# Side-chain replacements in a minibinder against a halobacterial output domain

The target is a halobacterial output domain-containing protein from Haloferacales, and the sequence used may be just one domain of it. Its binding site combines a helical stretch, a β-strand with backbone available for pairing, and the adjoining loops.

Target sequence: MTENIATTIVETVAANENVEPTDLPPLHYSIDTDALARVVETGATRVEFEYVRYTVVVSNTEITVQ

Starting design, an 80-residue minibinder: HVKLRFRFNGVEKISTEGTYTFVDGSSVVVKAAIINNKPTIVWTYTRGDEVVTVTTTYKRVKIVVKDGDKEDVLEIELLN

Computed backbone of the complex, before any changes:
């Protein structure tokens, strides 16, 4: 799940906004998703941040956009 | 000069940097920086021998660490 964090987040937000992924700000301008994956890898740590108008929650088992 | 608002388990602090230790023994050092003319949260997370630095240009980051039934919550907000 976590190895494609950036793709999952951008595609989910694009679907929610009814736009193409290329219409959104590049996620990597906002957060280093490879580093983030390492932080959440062990399952004890969850990170939340804002992207566009959504709160993105990343853990080792799931990514949610809320 | 960029400042951060920290809230750690309900206790607030405003500073350009902060260091916090979580219930599982992991820790984070957080600093405000300006990178390519953008206010940035730079946070270095340490767990055992692993050290990871993450940069975030969005206004807020929340880090939640659990150890059994215990939980620490660190919220970090850029202030302009």
């Amino acid at each position: 799940m976590t190895e494609n964090i950036a793709t999952t987040i951008v595609e989910t937000v694009a679907a929610n906004e009814n736009v193409e992924p290329t219409d959104l700000p590049p996620l990597h301008y906002s957060i280093d998703t490879d580093a983030l994956a390492r932080v959440v890898e062990t399952g004890a740590t969850r990170v939340e941040f804002e992207y566009v108008r959504y709160t993105v929650v990343v853990s080792n088992t799931e990514i949610t956009v809320q | 000069h960029v400042k951060l608002r920290f809230r750690f388990n309900g206790v607030e602090k405003i500073s350009t940097e902060g260091t916090y230790t979580f219930v599982d023994g992991s820790s984070v050092v957080v600093k405000a920086a300006i990178i390519n003319n953008k206010p940035t949260i730079v946070w270095t997370y340490t767990r055992g021998d692993e050290v990871v630095t993450v940069t975030t240009t969005y206004k807020r980051v929340k880090i939640v660490v659990k150890d059994g039934d215990k939980e620490d919550v660190l919220e970090i907000e850029l202030l302009n």

At the start, binder strands 5 and 6 cover target I31, A35, R38, V39, T42 and V47, while binder strand 7 pairs with the backbone of target A44, R46 and E48. All structures here are predicted, and each outcome comes from scoring their interfaces rather than from measurement.

## V61->K

Replacing V61 in binder strand 7 with lysine gives a variant that ranks far lower than the starting design. The valine only grazes target V47 and E48, yet with lysine the binder can no longer be placed reliably. A charge may be poorly tolerated beside the hydrophobic residues of the target strand, though there are no dependable contacts to confirm this.

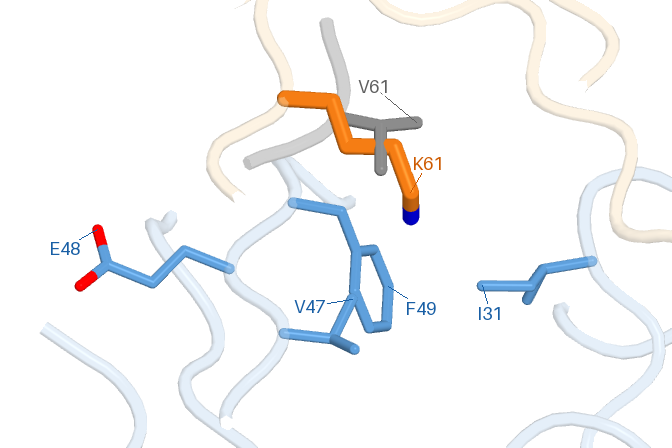
V61->K near target I31, V47, E48 and F49, with the old side chain in gray, the new one in orange and target residues in blue. These views use one predicted model apiece and draw its polar contacts as dashes; only those that persist from model to model count as bonds in the text.

## V61->F

At the same binder position, V61->F is predicted to be neutral. The ring reaches target F49, binder W43 picks up target L36, and binder T55 and T56 form hydrogen bonds to the target backbone. Binder Y58, however, loses target E50, Y51 and V52, so gains and losses may cancel. The starting design stays in place.

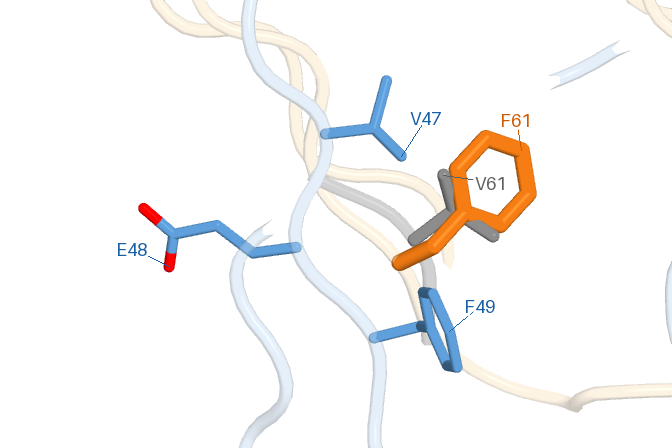
V61->F beside target V47, E48 and F49.

## R47->N

Predicted affinity is essentially unchanged by R47->N in binder strand 5. Arginine hydrogen-bonds to the backbone of target R38 and V39 and rests on T42, whereas asparagine merely brushes T42. Those hydrogen bonds therefore seem to bring little net benefit. The replacement is not kept.

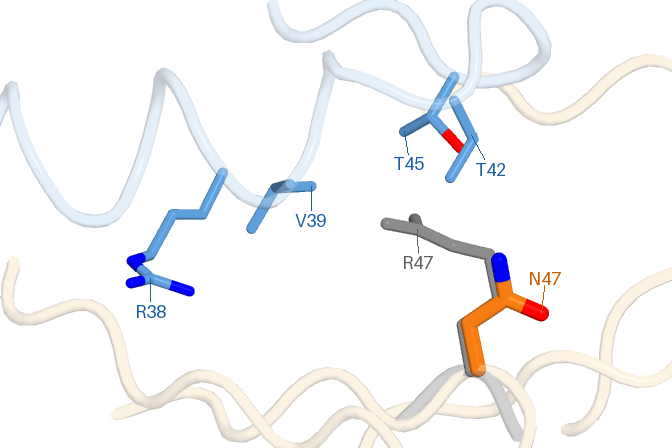
R47->N with target R38, V39, T42 and T45.

## R47->K

The binder variant R47->K ranks higher and becomes the best design so far. Lysine keeps the contact with target T42 without arginine's hydrogen bonds. Binder W43 gains target L36, binder Y45 trades a hydrogen bond to target T45 for packing against T42 and G43, and binder V54 loses target I31. Binder E50 also no longer sits near the like charge of target E41. The benefit may come from these neighboring adjustments more than from the lysine itself.

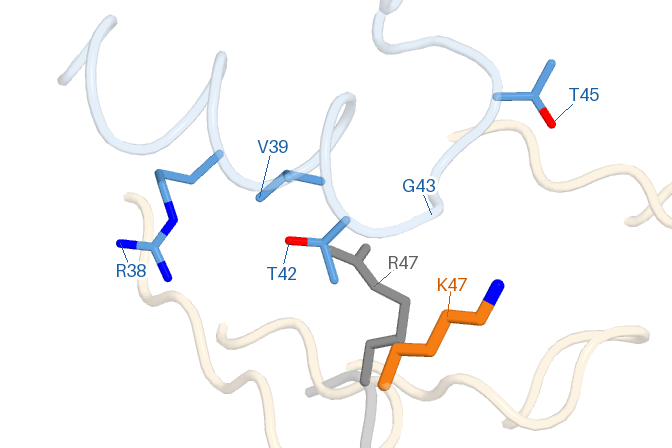
R47->K with target R38, V39, T42, G43 and T45.

## Y58->I

Predicted affinity rises with Y58->I, in the binder loop between strands 6 and 7. In the best design so far, the tyrosine lies against target L27, S30, I31 and F49, and isoleucine retains all but L27. Binder V54 regains target I31, and binder K62 forms a salt bridge with target E48 and is no longer close to target R46, although binder T57 loses a hydrogen bond to target S30. A compact aliphatic side chain may let the nearby strands settle better. I58 is carried forward together with K47.

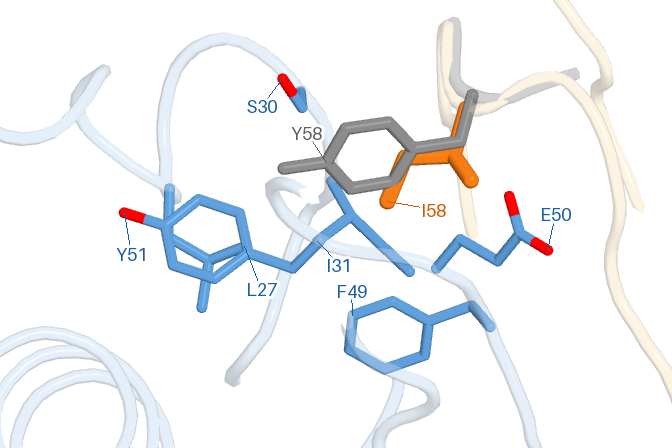
Y58->I among target L27, S30, I31, F49, E50 and Y51.

## W43->Y

W43->Y, in binder strand 5, is expected to reduce affinity relative to the design carrying K47 and I58. Tryptophan spans a hydrophobic patch formed by target L36, V39 and V47, while tyrosine holds no consistent contact. Its smaller ring and polar hydroxyl probably suit this patch poorly, and W43 is retained.

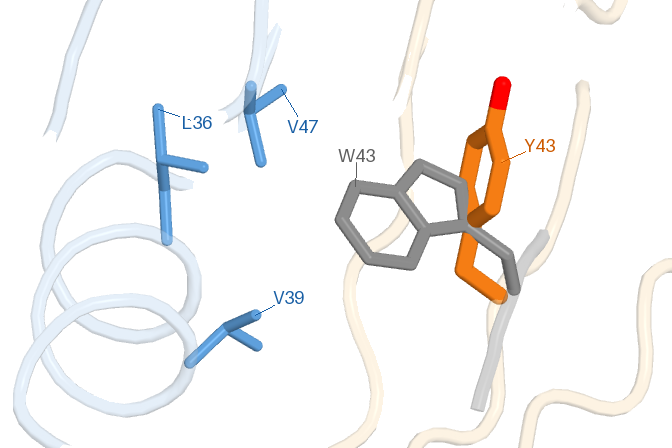
W43->Y facing target L36, V39 and V47.

## Y45->F

Removing a hydroxyl from binder strand 5 through Y45->F is predicted to be deleterious. Tyrosine contacts target V39, T42, G43 and A44 and hydrogen-bonds to the A44 backbone, whereas phenylalanine touches only V39 and T45. Backbone pairing along binder strand 7 also changes, and binder W43 loses target L36. The hydroxyl appears to anchor the ring against the target loop, and Y45 stays.

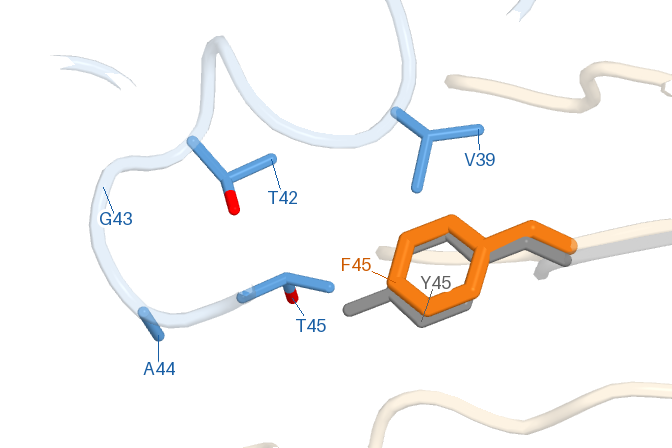
Y45->F with target V39, T42, G43, A44 and T45.

## W43->F

With W43->F, the binder ranks about level with the best design so far, which keeps its tryptophan. Phenylalanine makes only glancing contact with target L36 and V39 and does not reach V47, a loss that the outcome does not reflect. This suggests that tyrosine's penalty here comes from its hydroxyl more than from ring size.

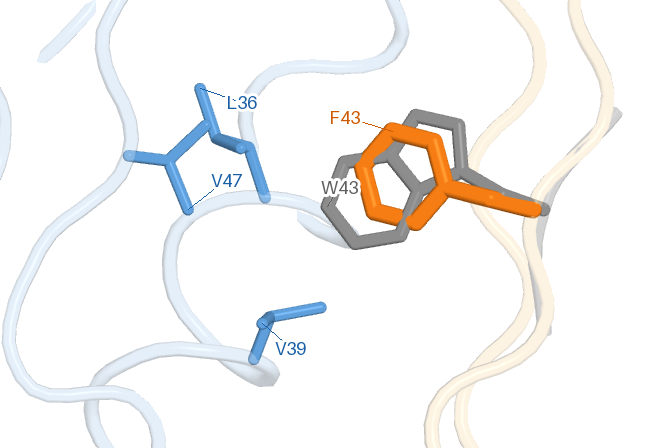
W43->F facing target L36, V39 and V47.

## V54->L

Predicted affinity falls with V54->L in binder strand 6, so valine is kept. Leucine preserves the contacts with target I31 and A35 and adds L36, and binder I63 gains target A44. However, binder W43 loses its hold on target L36, V39 and V47. The longer side chain seems to crowd the tryptophan off its patch.

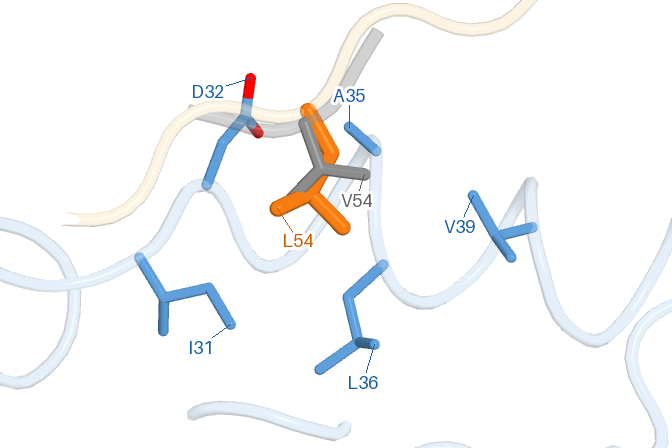
V54->L near target I31, D32, A35, L36 and V39.

## T56->Y

T56->Y, also in binder strand 6, is predicted to be strongly deleterious and is dropped. Threonine hydrogen-bonds to the backbone of target S30 and sits against I31, and tyrosine keeps only the I31 contact. Binder W43 loses target L36 and V47, and binder Y45 loses target G43. Both the missing bond and the added bulk probably contribute.

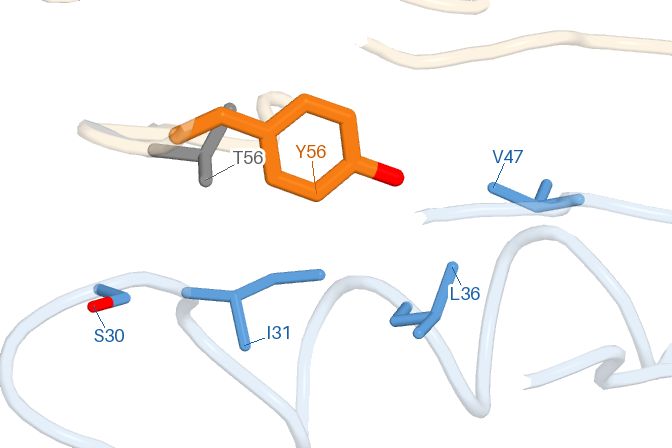
T56->Y near target S30, I31, L36 and V47.

## E50->Q

E50->Q in binder strand 6 is expected to leave affinity much as it is. Glutamate and glutamine both rest against target T42, which suggests that the negative charge is dispensable. The best design so far keeps E50.

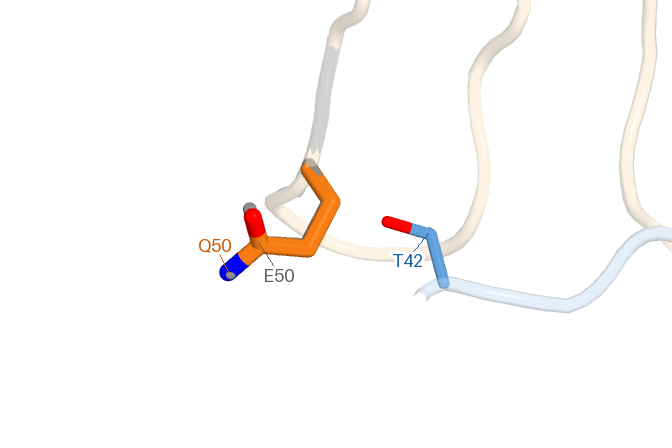
E50->Q beside target T42.

## V65->N

The variant with V65->N in binder strand 7 ranks far lower and is set aside. Valine lies against target A44 in the best design so far, but asparagine finds no lasting partner and the binder shifts on the target. Binder Y45 loses target T42 and G43, along with its hydrogen bond to A44. Asparagine is polar and less suited to β-strands than valine, which may unsettle this end of the interface.

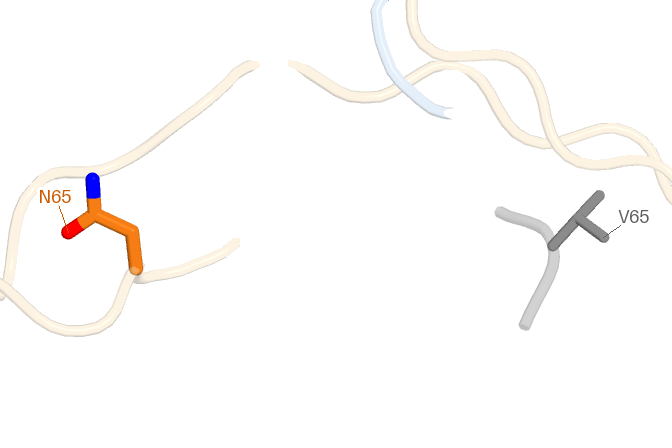
V65->N, with the old binder laid onto the new pose and no target residue close enough to draw.

## I58->A

Trimming the binder loop residue with I58->A is expected to reduce affinity. Alanine still touches target F49 but gives up S30 and I31, and a new hydrogen bond from binder T57 to the backbone of target Y29 apparently does not compensate. Isoleucine stays, and seems to fit this spot better than either the larger tyrosine or the smaller alanine.

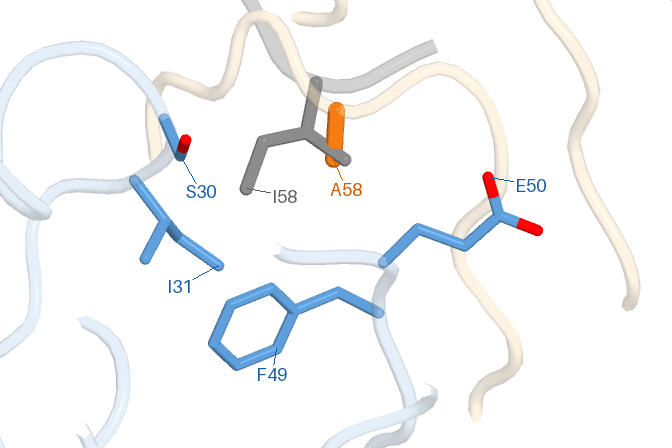
I58->A among target S30, I31, F49 and E50.

## V61->L

V61->L in binder strand 7 makes no clear difference to the ranking and is not adopted. Leucine skims target E48 and F49, much as valine skims V47 and E48. Taken with the phenylalanine and lysine variants, this suggests that hydrophobic character matters more here than size.

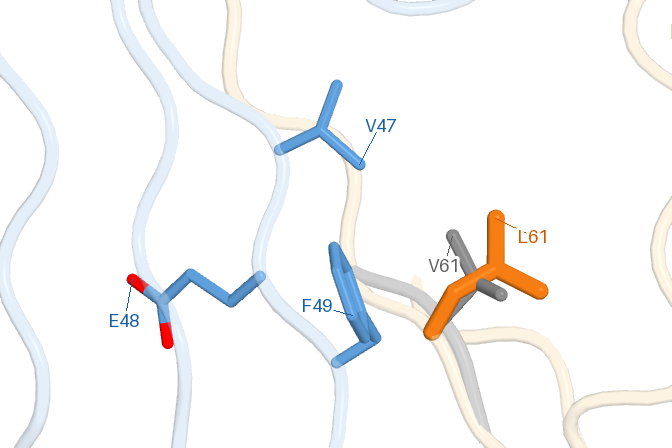
V61->L beside target V47, E48 and F49.

## K62->T

The strand 7 replacement K62->T lowers the binder's predicted affinity. Threonine maintains the backbone pairing with target E48 but loses lysine's packing and salt bridge with that residue. The side-chain interaction thus appears to add to what the paired strands provide, and K62 remains.

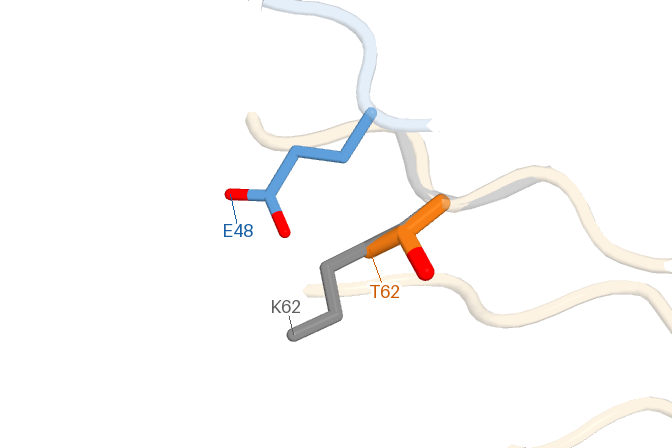
K62->T opposite target E48.

## E50->L

Predicted affinity falls sharply with E50->L in binder strand 6, and the replacement is discarded. Glutamate contacts target T42, whereas the leucine variant has no reliable binding arrangement. Since glutamine is tolerated, the position may need polarity rather than charge, but the T42 contact alone does not explain so large an effect.

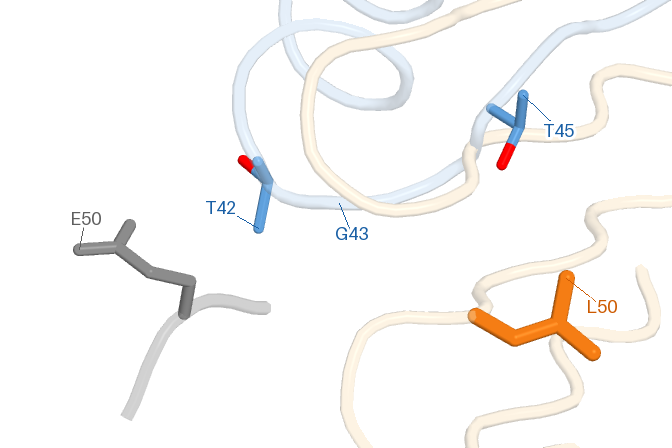
E50->L, with the variant laid onto the earlier design's pose near target T42, G43 and T45.

## The design with R47->K and Y58->I

The best design overall carries R47->K and Y58->I. It ranks far higher than the starting design, and its interface is predicted with confidence.

Final sequence: HVKLRFRFNGVEKISTEGTYTFVDGSSVVVKAAIINNKPTIVWTYTKGDEVVTVTTTIKRVKIVVKDGDKEDVLEIELLN

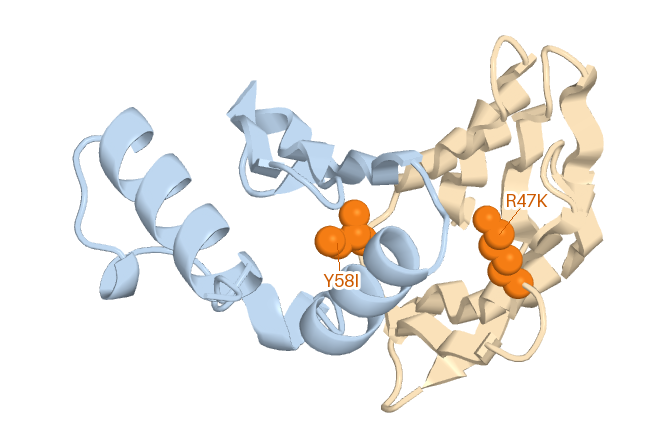
The whole final complex, with the target in pale blue, the binder in pale orange and the side chains that differ from the start as orange spheres.

## What this target wants from a binder

The predictions favor a hydrophobic face with carefully sized side chains. Binder W43 covers target L36, V39 and V47, with phenylalanine an acceptable substitute. Binder V52 and V54 lie against the helix around target A35, and binder I58 meets target S30, I31 and F49. Binder position 61 accepts valine, leucine or phenylalanine, and V65 suits the spot beside target A44.

Around this face, they favor backbone pairing of binder T55 and T57 with target D32 and S30, and of binder strand 7 with the target strand from T45 to E48. Binder Y45 and T56 add hydrogen bonds to the backbone of target A44 and S30, and binder K62 adds a salt bridge to target E48. Lysine is preferred at binder position 47, although it holds no steady target contact in the final model, and either glutamate or glutamine serves at 50.

On the binder, the predictions disfavor polar or charged replacements at hydrophobic positions (Y43, K61, N65), extra bulk at 54 and 56, and leucine at 50. They also argue against shrinking I58 to alanine, removing the Y45 hydroxyl or giving up the K62 salt bridge.